# Designing a small helical binder against a DUF2378 family protein

The target is a DUF2378 family protein from Candidatus Edwardsbacteria, and the sequence used may be one domain of it. The site poses a mixed chemical problem. Much of it is greasy, built from aliphatic and aromatic side chains on helices, but positively charged and polar residues are set among them, and a loop offers exposed backbone. A binder must cover the grease without leaving the polar groups unsatisfied. The structures and binding effects described here are plausible, but every one is a computed prediction, not a measurement.

Target sequence: MPKTKGTGIVWLRELIEYQGAEAEQQVAKALSPEDYKNYRAAMPINWISEESATNIYRAAGNILFAEKANVLEEVGRGMAKNNMTGIYSIFLKLVTIPFMLKQASRLWKTYHDSGKASVEEAQGQNRITFKVSDFSELPKEMRQVLRGYILGLSELVKAQNTRVELDESDPGEWRWVITWQ

Starting binder, 66 residues: MSKKEELREYLKKLQELAEKAKKDDDYFEEFFDFMEEMNDKFGDELTDDVAEKIKKILKAFLKLNQ

On the target, the greasy surface included I87, I90, F91, L94, F99 and L107, with R106 and Q103 among the polar neighbors. The starting binder met it mainly with helices 2 and 3. F28, F32 and M35 lay on helix 2, and I54, L58 and L62 on helix 3. Each step below changed the best design so far, called the template.

**Step 1.** The mutations were K3R/F31L/N65Q, on helices 1, 2 and 3 of the binder. Together they made a poorer predicted binder, so the template stayed as it was. The contacts explain little. Neither residue at 3 or 31 held a steady contact with the target, and N65 and its replacement Q65 both only grazed target F99. The one recorded loss was elsewhere, where binder M35 no longer touched I87. No single mutation can be blamed.

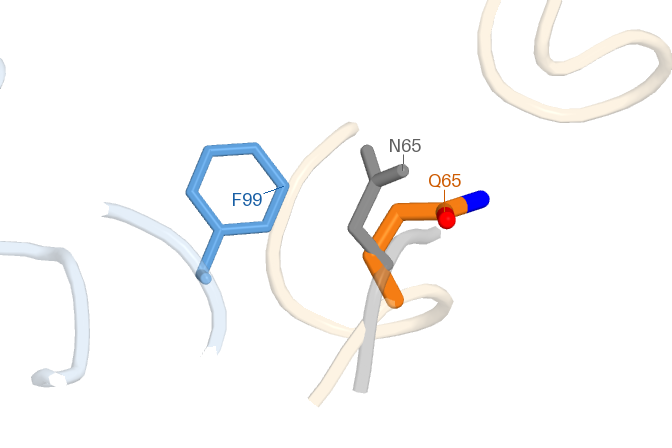
N65Q on the binder, with the old side chain in gray, the new one in orange and target residue F99 in blue. Here and below, any dashes link polar atoms that lie close in one sampled model; the discussion ignores those that don't recur across predictions.

**Step 2.** L62K replaced a greasy residue on helix 3 with a charged one. The modelled interaction got stronger, and L62K was carried forward. L62 had rested against target F91, L94, V95 and F99. K62 kept L94 and F99 and added a hydrogen bond to the backbone of L94. A likely reason is that lysine has both a long greasy stretch and a polar end, which suits a place where grease meets exposed backbone. Elsewhere, F61 gained contact with F91, while L46 lost I87.

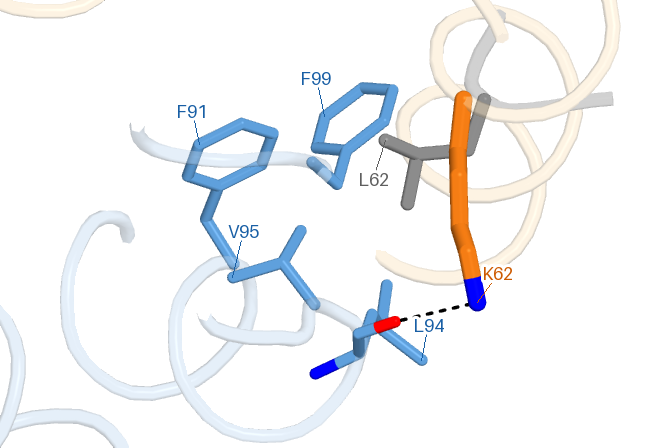
L62K on the binder, with target residues F91, L94, V95 and F99.

**Step 3.** F32I, in the middle of helix 2, exchanged an aromatic ring for a smaller branched chain. The predicted interaction became much weaker, and the template kept F32. That phenylalanine had packed against target F91 and L107. With I32 the model no longer settled on a trustworthy pose, so there are no new contacts to compare. Isoleucine is still greasy, which suggests that the size or aromatic character of the side chain mattered here.

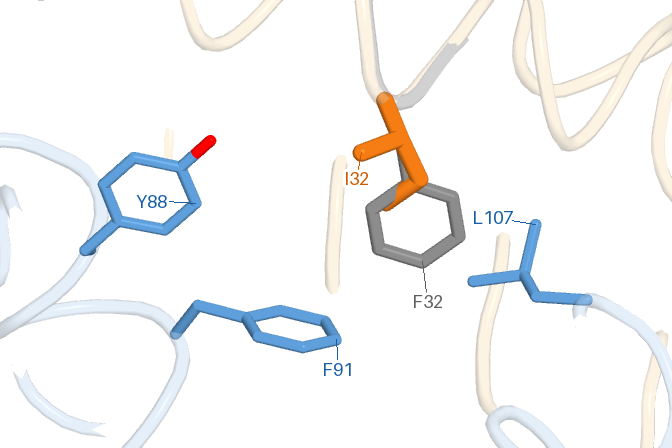
F32I on the binder, with target residues Y88, F91 and L107.

**Step 4.** E29N/N65L changed one residue on helix 2 and one near the end of helix 3. This was a far poorer predicted binder, and neither mutation was kept. In the template, E29 touched T110, while N65 made a hydrogen bond to R106 with its side chain and another to Q103 through its own backbone. The variant gave no reliable pose. Leucine cannot replace a side-chain hydrogen bond, which may have contributed, but the two mutations were not separated.

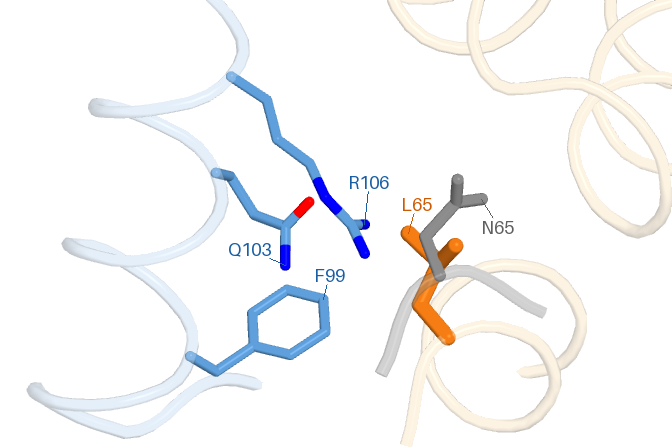
N65L on the binder, with target residues F99, Q103 and R106.

**Step 5.** F32W/M38F placed larger or aromatic side chains at two positions on helix 2. The pair gave a better predicted binder and became part of the template. W32 kept F91 and L107, and added M84, Y88 and M100, along with hydrogen bonds to Y111 and, through its own backbone, to Y88. F38 touched I87, just as M38 had. Tryptophan's larger aromatic surface probably helped, though this step alone could not separate the two. The pose also shifted: D25 now met R106, while E29 lost T110.

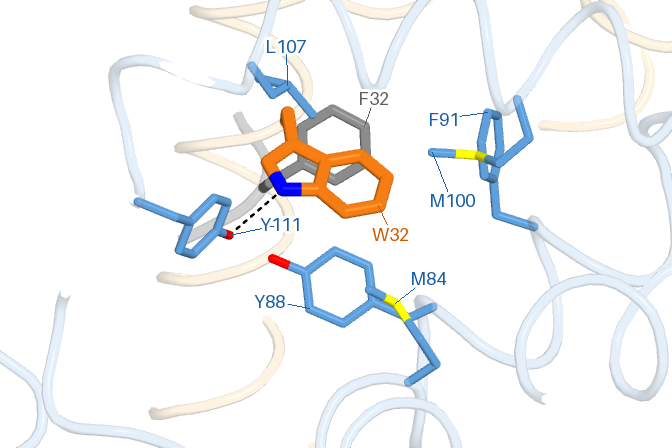
F32W on the binder, with target residues M84, Y88, F91, M100, L107 and Y111.

**Step 6.** D25E lengthened an acidic side chain near the start of helix 2. The modelled binding was essentially unchanged, and the template kept D25. Aspartate had packed against target R106 and formed a salt bridge with it. Glutamate did the same and added a salt bridge with K102. Both side chains carry the negative charge that suits this basic patch, which may be why the extra contact brought no clear gain.

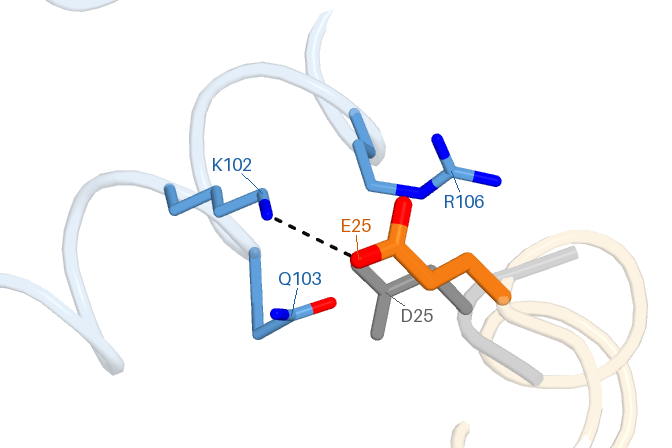
D25E on the binder, with target residues K102, Q103 and R106.

**Step 7.** L46I was a swap between two greasy side chains of equal size, in the loop before helix 3. It neither helped nor hurt to any clear degree, and L46 stayed. Leucine had touched target G86; isoleucine touched G86 and I87, while K59 elsewhere lost its contact with L94. The similar size and greasiness of the two residues fit the flat result.

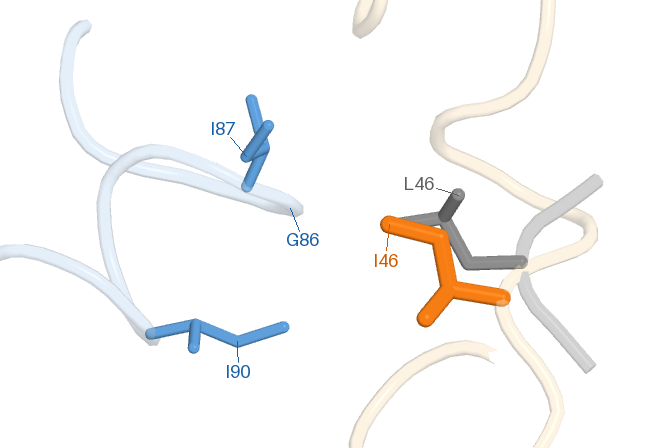
L46I on the binder, with target residues G86, I87 and I90.

**Step 8.** E29P/K59S/N65Q altered one position on helix 2 and two on helix 3. The combination was predicted to bind better, and all three mutations joined the template. P29 kept the contact with target L107 that E29 had made. S59 lost most of K59's contact with L94. Q65 reproduced N65's contacts: hydrogen bonds to T96 and to the backbone of L94 and T96, and packing against V95, T96 and F99. Binder D26 gained a salt bridge with R106, but F28 lost F99. These contacts do not show which mutation was responsible.

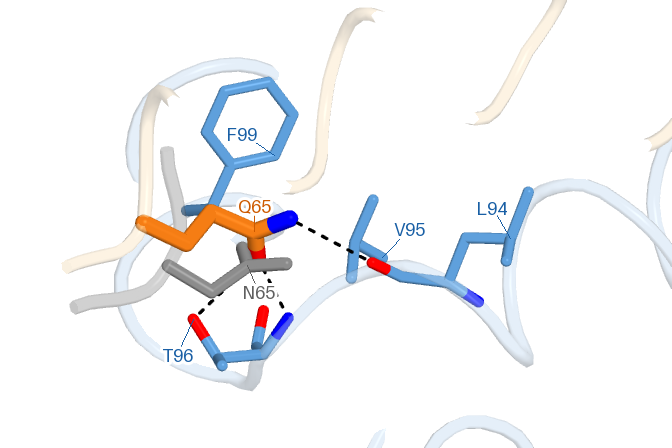
N65Q on the binder, with target residues L94, V95, T96 and F99.

**Step 9.** F28Q/I54V changed a helix 2 aromatic to a polar residue and trimmed a helix 3 aliphatic. The modelled interaction weakened greatly, so F28 and I54 remained. F28 had packed against target F91, Q103 and L107, and I54 against I87 and I90. No dependable pose came out for the variant. Glutamine is a poor match for F91 and L107, so its polarity is a reasonable suspect, but I54V came with it.

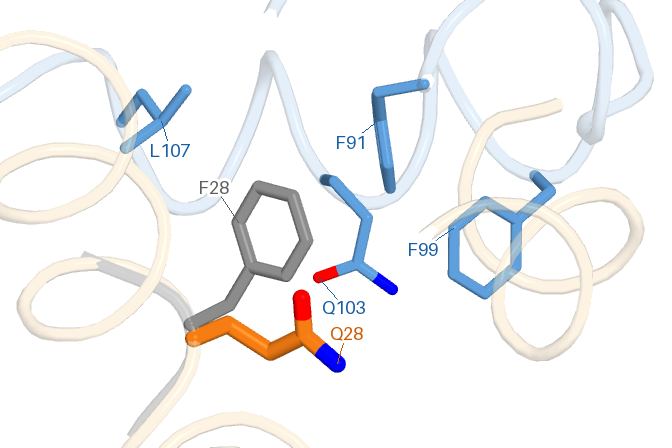
F28Q on the binder, with target residues F91, F99, Q103 and L107.

**Step 10.** D25A/F31L/N39I changed three helix 2 positions, removing a charge, an aromatic ring and a polar group. The result was about level with the template, which was left unchanged. A25 lost the salt bridges with target K102 and R106, and L31 lost F31's contact with F91. I39 gave up N39's hydrogen bonds to the backbone of T85 and I87, but kept I87 and gained Y88. Greasy contact may have offset some of the polar losses; the contacts do not settle it.

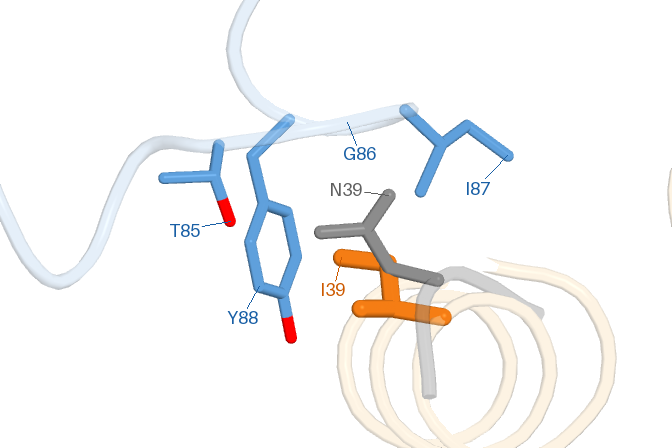
N39I on the binder, with target residues T85, G86, I87 and Y88.

**Step 11.** D25E/L58F paired the longer acid on helix 2 with a larger, aromatic side chain on helix 3. This was a better predicted binder, and both mutations were carried forward. L58 had touched only target F91; F58 reached I87, I90, F91 and L94. E25 kept its salt bridge with R106 and gained a hydrogen bond to Q103, but lost K102. Because D25E alone had made no clear difference on an earlier template, the larger greasy surface of F58 is the likelier source of the gain, though not a proven one.

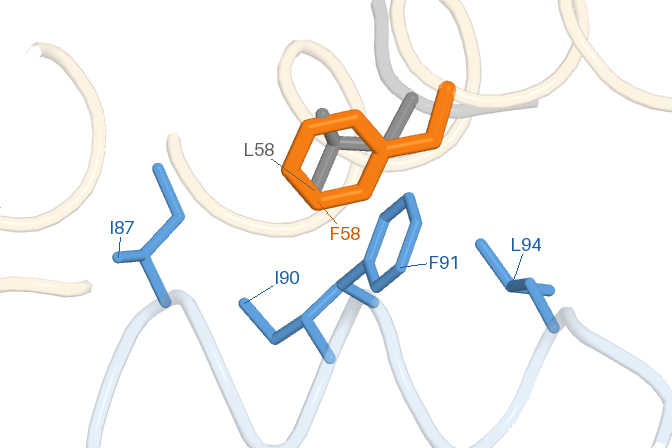
L58F on the binder, with target residues I87, I90, F91 and L94.

**Step 12.** E25P/Q65N removed an acidic side chain from helix 2 and shortened an amide on helix 3. The predicted binding got weaker, and the template kept E25 and Q65. P25 still touched target R106, but the salt bridge and the hydrogen bond to Q103 were gone. N65 held every contact Q65 had made with L94, V95, T96 and F99. The lost charge opposite R106 is therefore the more visible change, although the mutations were not tested apart.

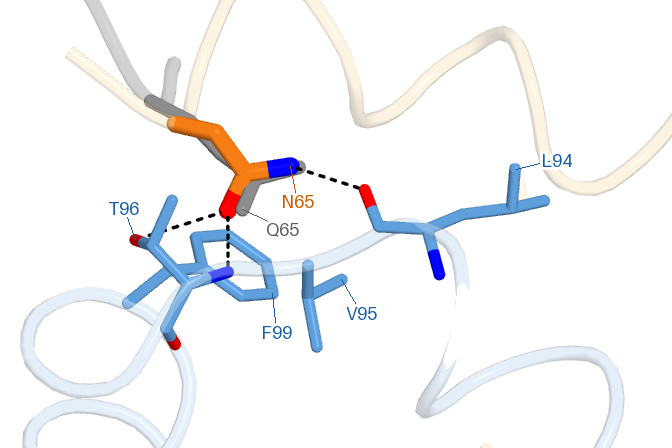
Q65N on the binder, with target residues L94, V95, T96 and F99.

**Step 13.** F28L/Q65I put branched aliphatic side chains at an aromatic position and a polar one. It was a far poorer predicted binder, and both mutations were dropped. L28 only skimmed target Q103 and R106, whereas F28 had packed against F91, F99, Q103 and L107. I65 gained F91 and L94 but lost the hydrogen bonds to T96 and to the backbone of L94 and T96. Leucine's smaller, non-aromatic surface and isoleucine's lack of polarity could each have contributed.

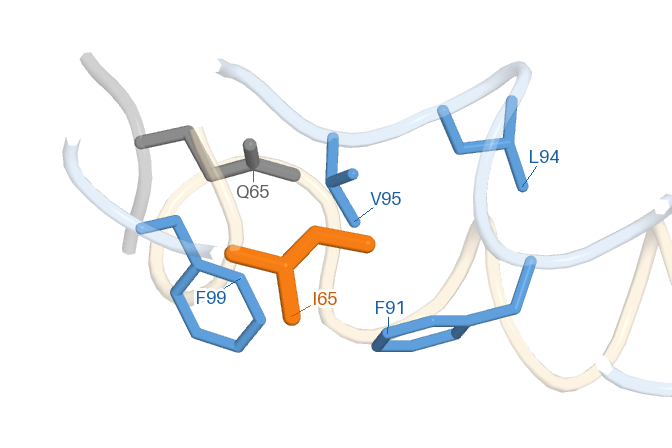
Q65I on the binder, with target residues F91, L94, V95 and F99.

**Step 14.** W32F returned helix 2 position 32 to its original phenylalanine, with nothing else altered. The modelled interaction became weaker, and W32 stayed. F32 held target F91 and L107 and picked up Q103, but lost M84, Y88, M100 and the hydrogen bond to Y111. Tested alone, this supports the view that tryptophan's greater size and its polar group were useful here.

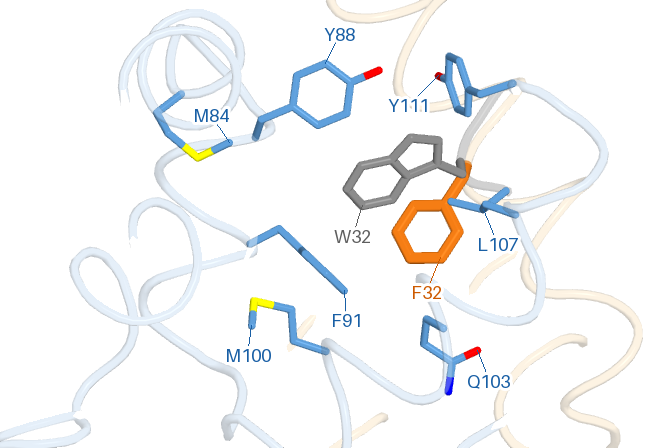
W32F on the binder, with target residues M84, Y88, F91, M100, Q103, L107 and Y111.

**Step 15.** W32F/F58L/Q65N reversed three earlier changes at once. Predicted binding fell sharply, and the template was retained. F32 kept only target Y88 and L107 of W32's contacts, and L58 kept I90 and F91 but lost I87 and L94. N65 again matched Q65 contact for contact. The drop was larger than for W32F alone, and the reduced greasy surface at 58 is a plausible reason, though Q65N cannot be excluded.

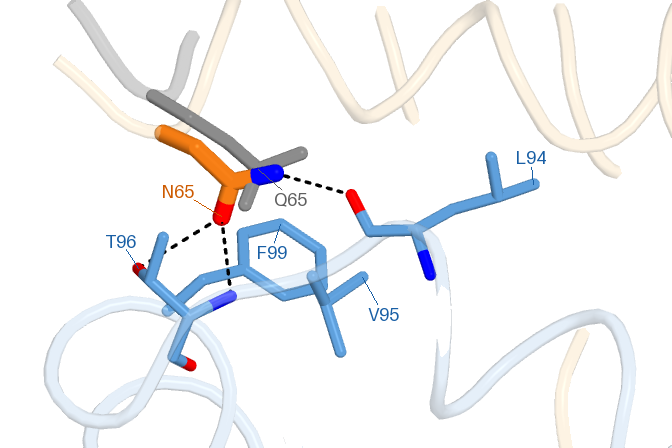
Q65N on the binder, with target residues L94, V95, T96 and F99.

**Step 16.** F28D/F31H/I54F placed a charged and a more polar side chain on helix 2 and a bulkier one on helix 3. The combination was a much poorer predicted binder, and the template was unchanged. F28 had packed against target F91, F99, Q103 and L107, F31 against F91, and I54 against I87 and I90. The model found no believable pose for the variant. A negative charge at 28 fits badly with that greasy surface, but the other two mutations may also have hurt.

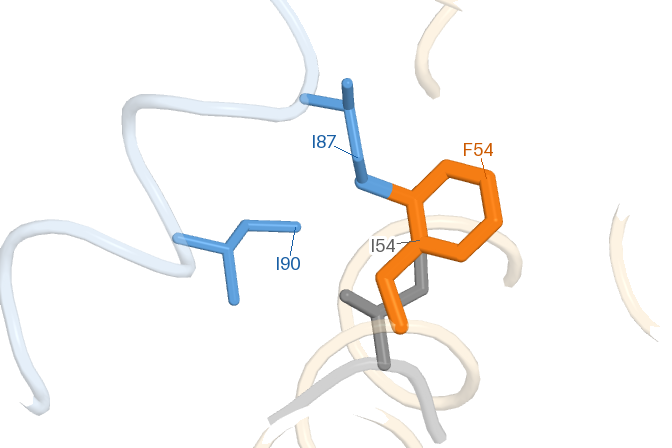
I54F on the binder, with target residues I87 and I90.

The best design was therefore the template set at step 11. It carried D25E, E29P, F32W, M38F, L58F, K59S, L62K and N65Q, and was a far better predicted binder than the starting design.

Final binder: MSKKEELREYLKKLQELAEKAKKDEDYFPEFWDFMEEFNDKFGDELTDDVAEKIKKIFSAFKKLQQ

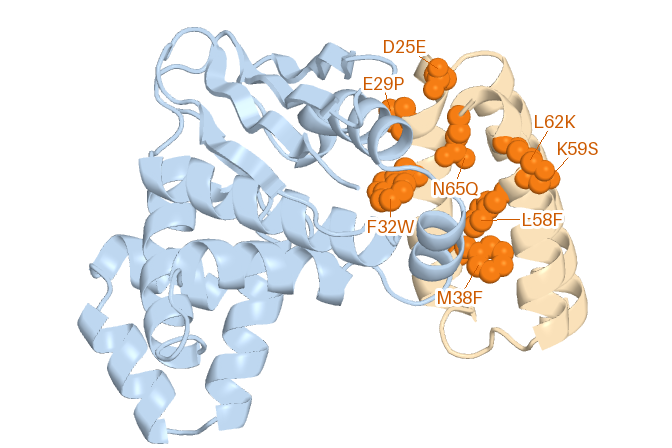
The whole final complex, with the target in pale blue, the binder in pale orange and the side chains that differ from the start as orange spheres.

What this target wants, so far as the predictions go, is a broad greasy face with polar groups at chosen points. Position 32 is the best supported: tryptophan was favored over phenylalanine, and isoleucine did very badly in place of phenylalanine. Position 28 seems to need its phenylalanine, since glutamine, leucine and aspartate all appeared in sharply weaker variants, though always with other mutations. On helix 3, a large aromatic at 58 is favored to cover I87, I90, F91 and L94. Isoleucine at 54 is best left alone, with the caution that neither valine nor phenylalanine was tried there by itself.

Around that face, polarity has its places. Lysine at 62 was favored over leucine in a direct test. At 65, a side chain that can hydrogen bond near L94 and T96 looks sensible: glutamine and asparagine made the same contacts there, while leucine and isoleucine both appeared in much weaker combinations. An acid at 25 suits R106, and aspartate and glutamate were about equal when compared directly. The need for that charge is less certain, because alanine was tolerated in one combination while proline appeared in a weaker one.

The predictions advise against shrinking the aromatics at 32 and 58, placing polar or charged groups at 28, and trading the hydrogen bonds at 65 for grease. Swapping leucine for isoleucine at 46 offers little either way.